# Side-chain swaps in a minibinder against a PIN domain nuclease

The target was a PIN domain nuclease from Actinomycetes.

Target sequence: MRLLVDSHVLLWLLYEPERIGPDAIRAIEQSESVAVSVASLWELTLKHRAGKLLPAPTELAEGIDALALDELPLLRRHVVAMRDVVLPHGDPFDAVLIAQAQSEARTFVTADRMLIASRYEAIDVRR

Starting binder sequence: MSRVGRSFLREIFAEFRRARGLSKLERRRNFIAAMRRLYRKAERALKALGDTRSAATVIMGNPN

Modelled complex:
């Protein structure tokens, strides 16, 4: 299985692992590849600059390396594919992550109930 | 940042450094287990101090 974790799942893996359910832990530990998008680093860097997230982007990068997560770059094909993503109240970061997951044949991992209930395949990280 | 938050960050950085010497599978398994131990330790320390904040709030703030 090849996974793409959303921005909050990355934060939970690093700083609040008790939120991650046992099925999700097994999937993350056993998957061939678990990726985090550069778009998530962009979003979390914005939150850090706004004072909402205390860890700096360099600390997040250290954690990504420690977890042996794969980096998923943001490519033109991902951005163009956002055009076809349909979300009720689309956060642009959610839209590009879904576009990337589909473009790269990765299963999205999230706690967002709207995304879990959506037309897009997703693993509920809390289970 | 609180004393508990600083202690957690020191320990997590030690785990980051230790992980550099491990295989990909070992890093994911060992790091997740280590983080669960460190997080539980931080929660206990906050409770012992009478601090009502979660360890997550002390360590990473409110990123929502």
């Amino acid at each position: 299985m090849r996974l793409l974790v959303d921005s909050h799942v990355l934060l939970w893996l690093l700083y609040e692992p008790e939120r991650i359910g046992p099925d999700a832990i097994r999937a993350i530990e056993q998957s061939e590849s678990v990726a985090v998008s550069v778009a998530s680093l962009w979003e979390l860097t914005l939150k850090h600059r706004a004072g909402k997230l205390l860890p700096a982007p360099t600390e997040l990068a250290e954690g990504i390396d420690a977890l042996a997560l794969d980096e998923l770059p943001l490519l033109r094909r991902h951005v163009v594919a956002m055009r076809d993503v349909v979300l009720p109240h689309g956060d642009p970061f959610d839209a590009v992550l879904i576009a990337q997951a589909q473009s790269e044949a990765r299963t999205f991992v999230t706690a967002d109930r709207m995304l879990i209930a959506s037309r897009y395949e997703a693993i509920d990280v809390r289970r | 940042m609180s004393r508990v938050g600083r202690s957690f960050l020191r320990e997590i950085f030690a785990e980051f450094r230790r992980a550099r010497g491990l295989s990909k599978l070992e890093r994911r398994r060992n790091f997740i287990a280590a983080m669960r131990r460190l997080y539980r330790k931080a929660e206990r320390a906050l409770k012992a101090l009478g601090d009502t904040r979660s360890a997550a709030t002390v360590i990473m703030g409110n990123p929502n």

All structures, and all effects of a swap on binding, were computed rather than measured.

## 1. M60W

M60W was expected to reduce affinity relative to the starting design, which remained the incumbent, or best design so far. Binder Met60, in helix 3, had rested against target Leu11, Tyr15, Glu16 and Pro55 and shared a backbone hydrogen bond with target Leu54. The mutant could not be placed reliably, perhaps because the rigid indole was too bulky for this site.

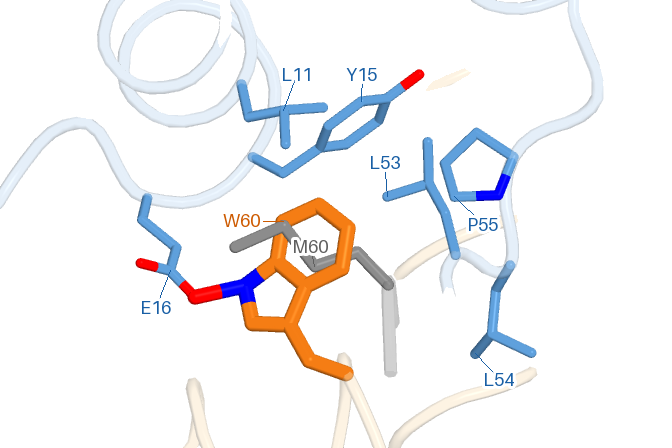
M60W, with the old side chain in gray, the new one in orange and target residues, including Leu11, Tyr15 and Leu54, in blue. Each close-up shows one of several predicted models, with close polar atoms joined by dashes; the text goes by what most predictions agree on, which may be fewer bonds.

## 2. M35A

Predicted affinity increased with M35A, and this mutant became the incumbent. Both side chains, on binder helix 2, only grazed target Leu13, Leu14 and Pro17. In helix 1, binder Arg6 and Arg10 gained salt bridges to target Glu59 and Glu62, respectively, while binder Ile12 and Phe16 lost some packing. The benefit may therefore have come indirectly, from the way the helices settled.

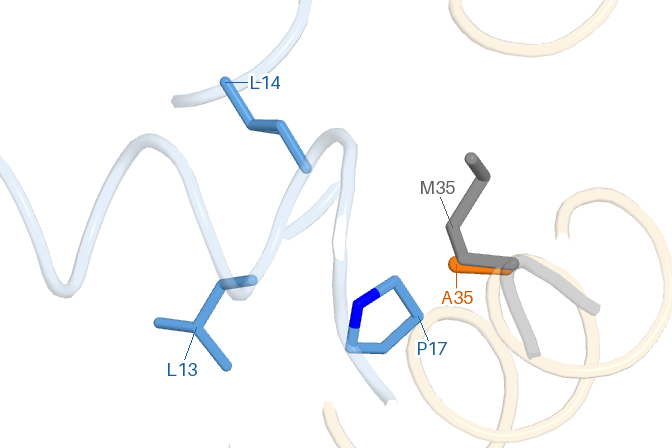
M35A beside target Leu13, Leu14 and Pro17.

## 3. R29D

The R29D mutant was expected to be a much weaker binder and was discarded. Binder Arg29 had lain against target Glu29, and no dependable binding geometry emerged with aspartate. Repulsion between the two carboxylates was a plausible cause.

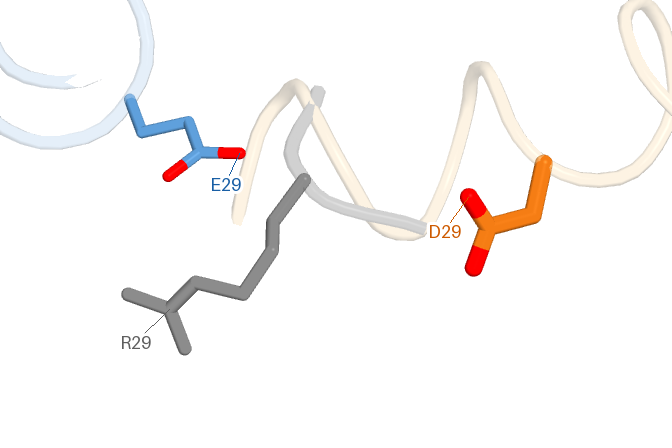
R29D laid onto the earlier design's pose, with target Glu29.

## 4. L25V

L25V was expected to enhance affinity and was carried forward. Binder Leu25, in helix 2, had leaned on target Gln30, whereas the shorter valine only brushed target Glu29 and Ser31. These contacts did not explain the gain.

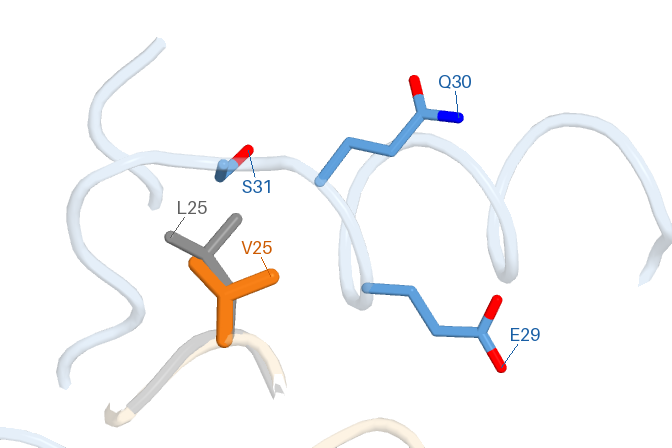
L25V near target Glu29, Gln30 and Ser31.

## 5. K24Q/F31R

Predicted affinity fell sharply with K24Q/F31R, and neither swap was kept. Binder Lys24 had touched target Ala68 and formed a salt bridge with target Asp70, while binder Phe31 had covered target Leu14, Ala66 and Leu67. The mutant had no reliable placement. Putting a charge on that hydrophobic patch was probably costly, but the effects of the two swaps could not be separated.

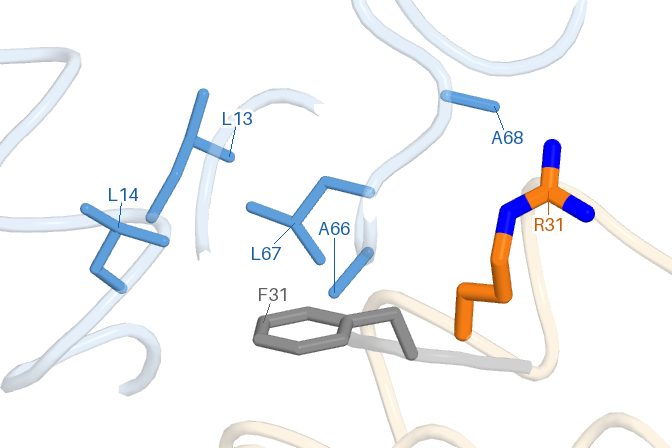
F31R with target Leu14, Ala66 and Leu67.

## 6. K24L

K24L was expected to give a weaker binder, so the incumbent stood. Leucine could not keep the salt bridge from binder Lys24 to target Asp70 and made only glancing contact with target Glu29, Ser31, Glu32 and Ala68. Binder Arg6 also lost its bridge to target Glu59. This acidic neighborhood appeared to suit a positive side chain better than a hydrocarbon.

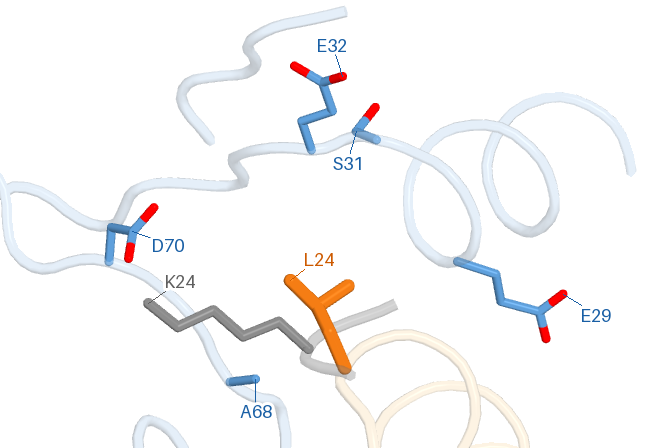
K24L among target Glu32, Ala68 and Asp70.

## 7. R28V

R28V was expected to reduce affinity greatly and was rejected. Binder Arg28 had hydrogen-bonded to the backbone of target Ile28 and Ser31 and lain against target Val34. Valine offered neither the reach nor the side-chain donors, which may explain why the mutant's position was uncertain.

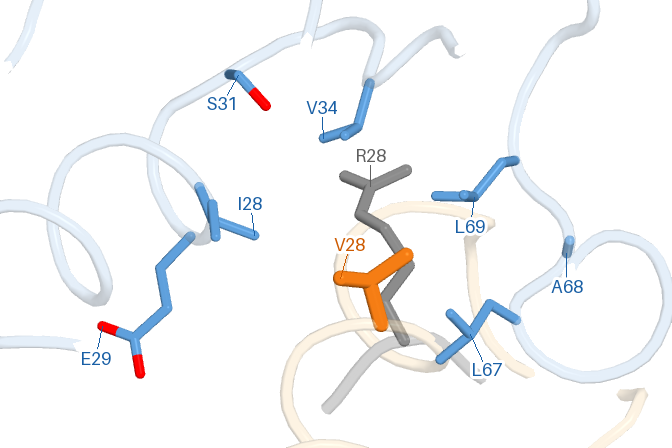
R28V with target Ile28, Ser31 and Val34.

## 8. Y39V

A large decrease in predicted affinity followed Y39V, leaving the incumbent in place. Binder Tyr39 had extended from helix 2 across target Glu16, Pro17 and Glu18, whereas valine scarcely reached target Tyr15 and Pro17. Binder Glu43 also came close to the like-charged target Glu18. Lost ring packing and added repulsion could both have contributed.

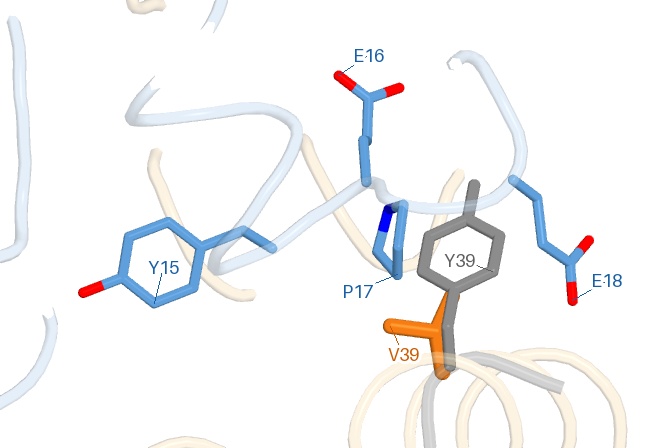
Y39V beside target Tyr15, Glu16, Pro17 and Glu18.

## 9. M60L

The M60L mutant was expected to bind more weakly and was set aside. Leucine preserved the backbone hydrogen bond to target Leu54 and the contact with target Tyr15, but traded target Leu11 for Glu16, Leu53 and Pro55. Binder Pro63 likewise lost target Leu11, and binder Asn62 lost its backbone bond to target Lys52. Unbranched methionine may have seated this end of the binder better.

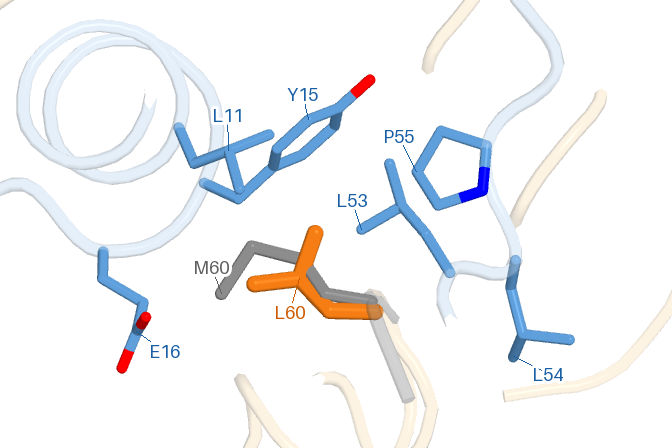
M60L with target Leu11, Tyr15, Leu53 and Leu54.

## 10. F13R

F13R was expected to enhance affinity and entered the incumbent. Binder Phe13, in helix 1, had spread over target Leu14, Tyr15, Glu59, Glu62, Gly63 and Ala66. Arginine stayed against target Glu59 and formed a salt bridge with target Glu62, while binder Phe16 took up contact with target Leu14 and Glu62. Charge pairing, with a neighboring ring taking over some packing, apparently outweighed the losses, including the bridge from binder Arg6 to target Glu59.

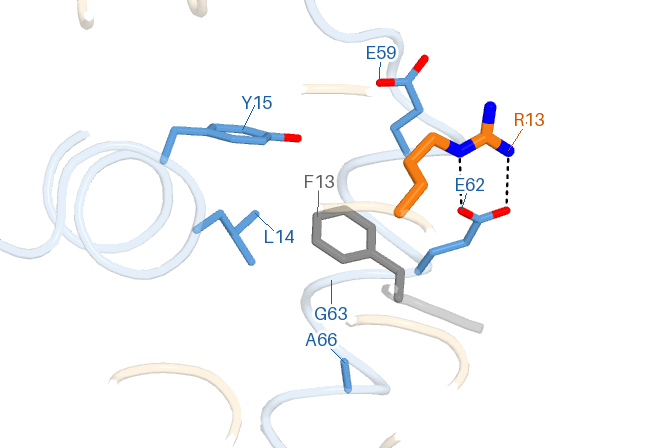
F13R facing target Leu14, Glu59 and Glu62.

## 11. A35M

Predicted affinity decreased when A35M restored the original methionine, so alanine was retained. Either residue touched target Pro17, but with methionine binder Phe8 and Leu9 lost target Tyr15, and binder Arg13 lost target Glu59. As in mutant 2, bulk at this position seemed to affect how helix 1 met the target.

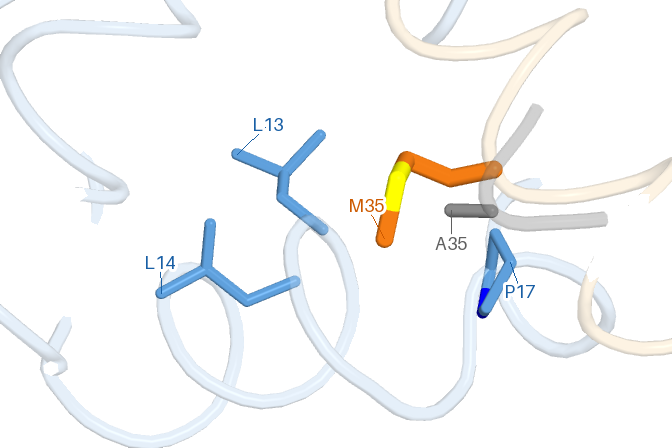
A35M beside target Leu13, Leu14 and Pro17.

## 12. R27T

R27T was expected to reduce affinity and was not adopted. Threonine still contacted target Ala68 but lacked the hydrogen bond from binder Arg27 to the backbone of target Asp65. It was probably too short to span that gap, and a salt bridge gained between binder Lys24 and target Asp70 evidently did not compensate.

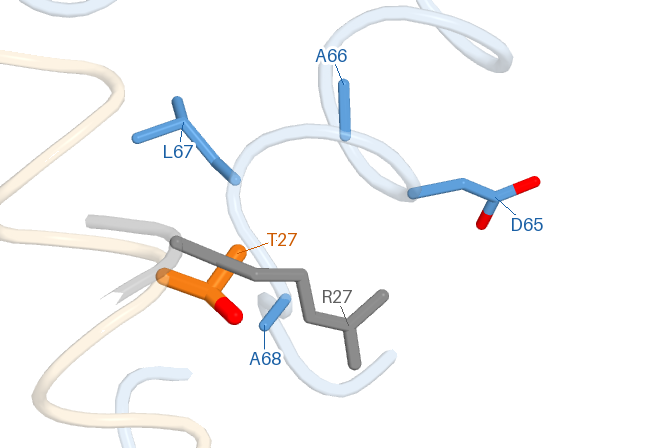
R27T with target Asp65, Ala66 and Ala68.

## 13. F31A

With F31A, the design was expected to be a far weaker binder, and the incumbent was unchanged. Binder Phe31 had pressed against target Leu14 and Leu67. Alanine touched target Ala66 and Leu67 but no longer reached Leu14, suggesting that a methyl group left this hydrophobic site underfilled.

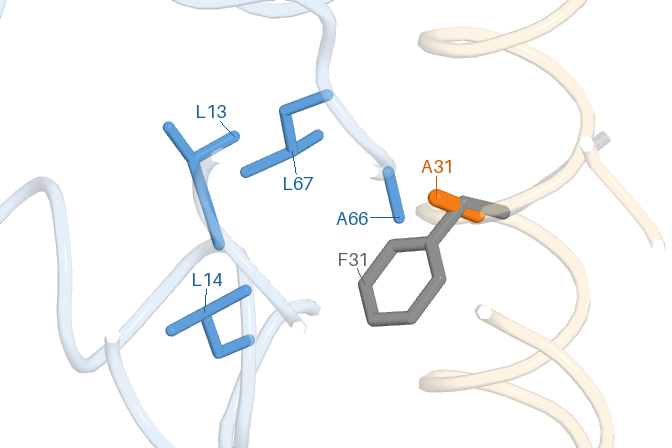
F31A near target Leu14, Ala66 and Leu67.

## 14. I59M

Predicted affinity dropped steeply with I59M, which was discarded. Both residues met target Tyr15 from binder helix 3, so the local contacts did not account for the drop. Farther away, binder Arg28 lost hydrogen bonds to the backbone of target Leu67 and Ala68, possibly reflecting a shift of the whole binder.

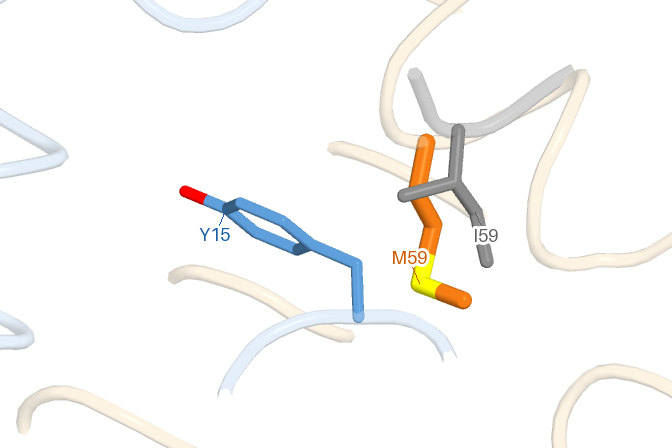
I59M beside target Tyr15.

## 15. L9H

The L9H mutant was expected to be a stronger binder and replaced the incumbent. Binder Leu9, in helix 1, had contacted target Tyr15. Histidine kept that contact, extended to target Pro55 and Glu59, and hydrogen-bonded to the glutamate. A ring able both to pack and to donate a hydrogen bond seemed well matched to this partly nonpolar, partly acidic surface.

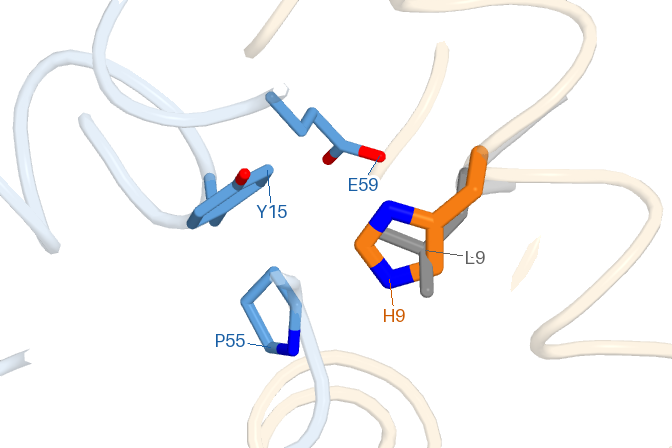
L9H with target Tyr15, Pro55 and Glu59.

## 16. M1R/R28A

M1R/R28A was expected to reduce affinity, and both swaps were dropped. Binder Arg1 kept the methionine's contact with target Leu54 and added a hydrogen bond to its backbone. Binder Ala28 merely skimmed target Leu67, forfeiting the arginine's bonds to the backbone of target Ile28, Ser31, Leu67 and Ala68. R28V made position 28 the likelier source of the loss, although neither swap was tested alone.

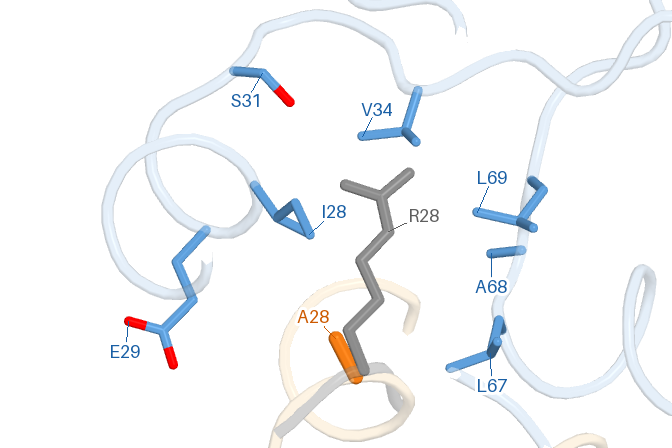
R28A among target Ile28, Ser31, Leu67 and Ala68.

## 17. V25L/F31I

Predicted affinity increased with V25L/F31I, and both swaps were kept. The restored binder Leu25 rested on target Glu29, which valine had hardly reached. Binder Ile31 met target Ala66 and Leu67, where phenylalanine had met Leu14 and Leu67. Alanine had shared isoleucine's partners yet fared poorly, so hydrophobic volume may have mattered more than reaching target Leu14. Valine had earlier been favored at binder position 25, but in a different background, so neither swap could be credited alone.

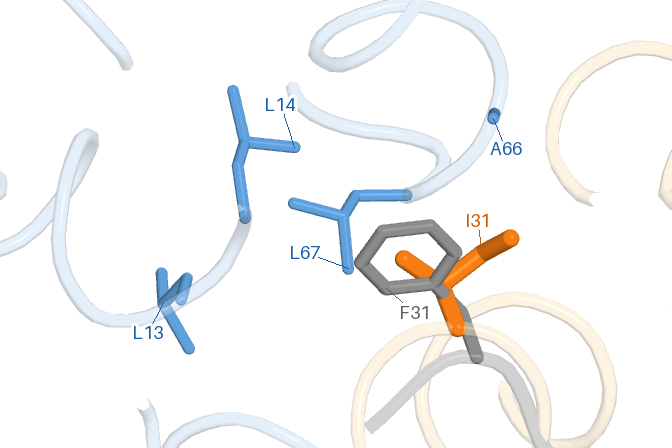
F31I with target Leu14, Ala66 and Leu67.

## 18. R40Y

R40Y left predicted affinity essentially unchanged, and the incumbent was retained. Binder Arg40 had formed a salt bridge with target Glu18, whereas tyrosine found no lasting partner. That bridge apparently contributed little, as is common for ion pairs exposed to water.

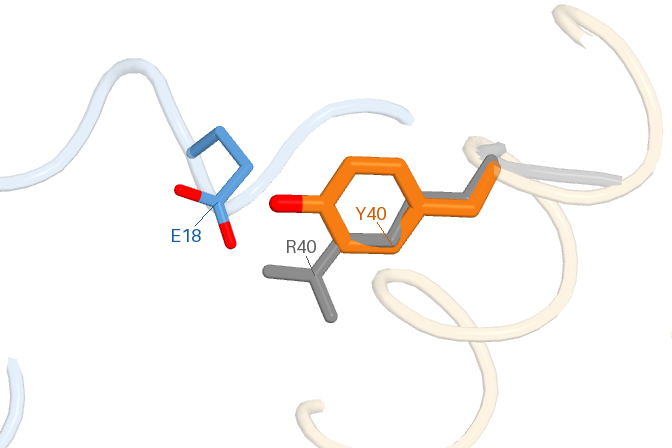
R40Y beside target Glu18.

## Final design and target preferences

Mutant 17 was the best design overall and was expected to be a much stronger binder than the start. It carried L9H/F13R/F31I/M35A, with position 25 back at leucine, and its interface was modelled with confidence.

Final binder sequence: MSRVGRSFHREIRAEFRRARGLSKLERRRNIIAAARRLYRKAERALKALGDTRSAATVIMGNPN

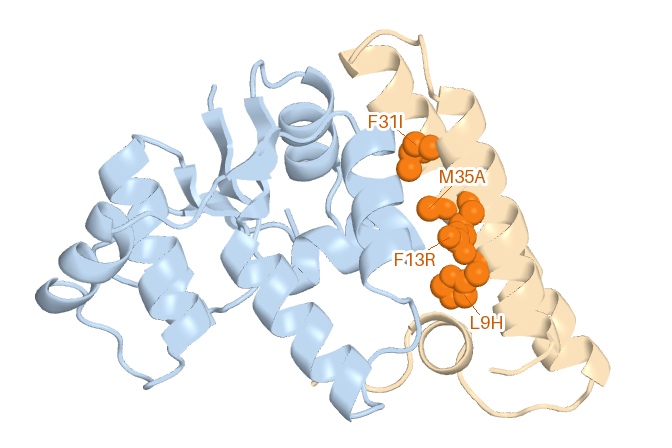
The final complex, with the target in pale blue, the binder in pale orange and side chains that differ from the start as orange spheres.

On binder helix 2, the predictions favored a sizeable hydrophobic residue at position 31, against target Ala66 and Leu67, a small one at position 35, and the ring of Tyr39 over target Glu16. They also favored long, basic side chains nearby: binder Arg27 and Arg28 to hydrogen-bond with the target backbone, and binder Lys24 and Arg29 beside acidic target residues. Binder position 40 appeared more tolerant.

On binder helix 1, the predictions preferred His9 and Arg13, polar partners for target Glu59 and Glu62. On helix 3 they preferred Ile59 and Met60 against target Tyr15, where even conservative hydrophobic replacements lowered predicted affinity. They argued against an acid at binder position 29, short side chains at 27, 28, 31 or 39, added bulk at 35 or 60 and, less certainly, a charge at 31.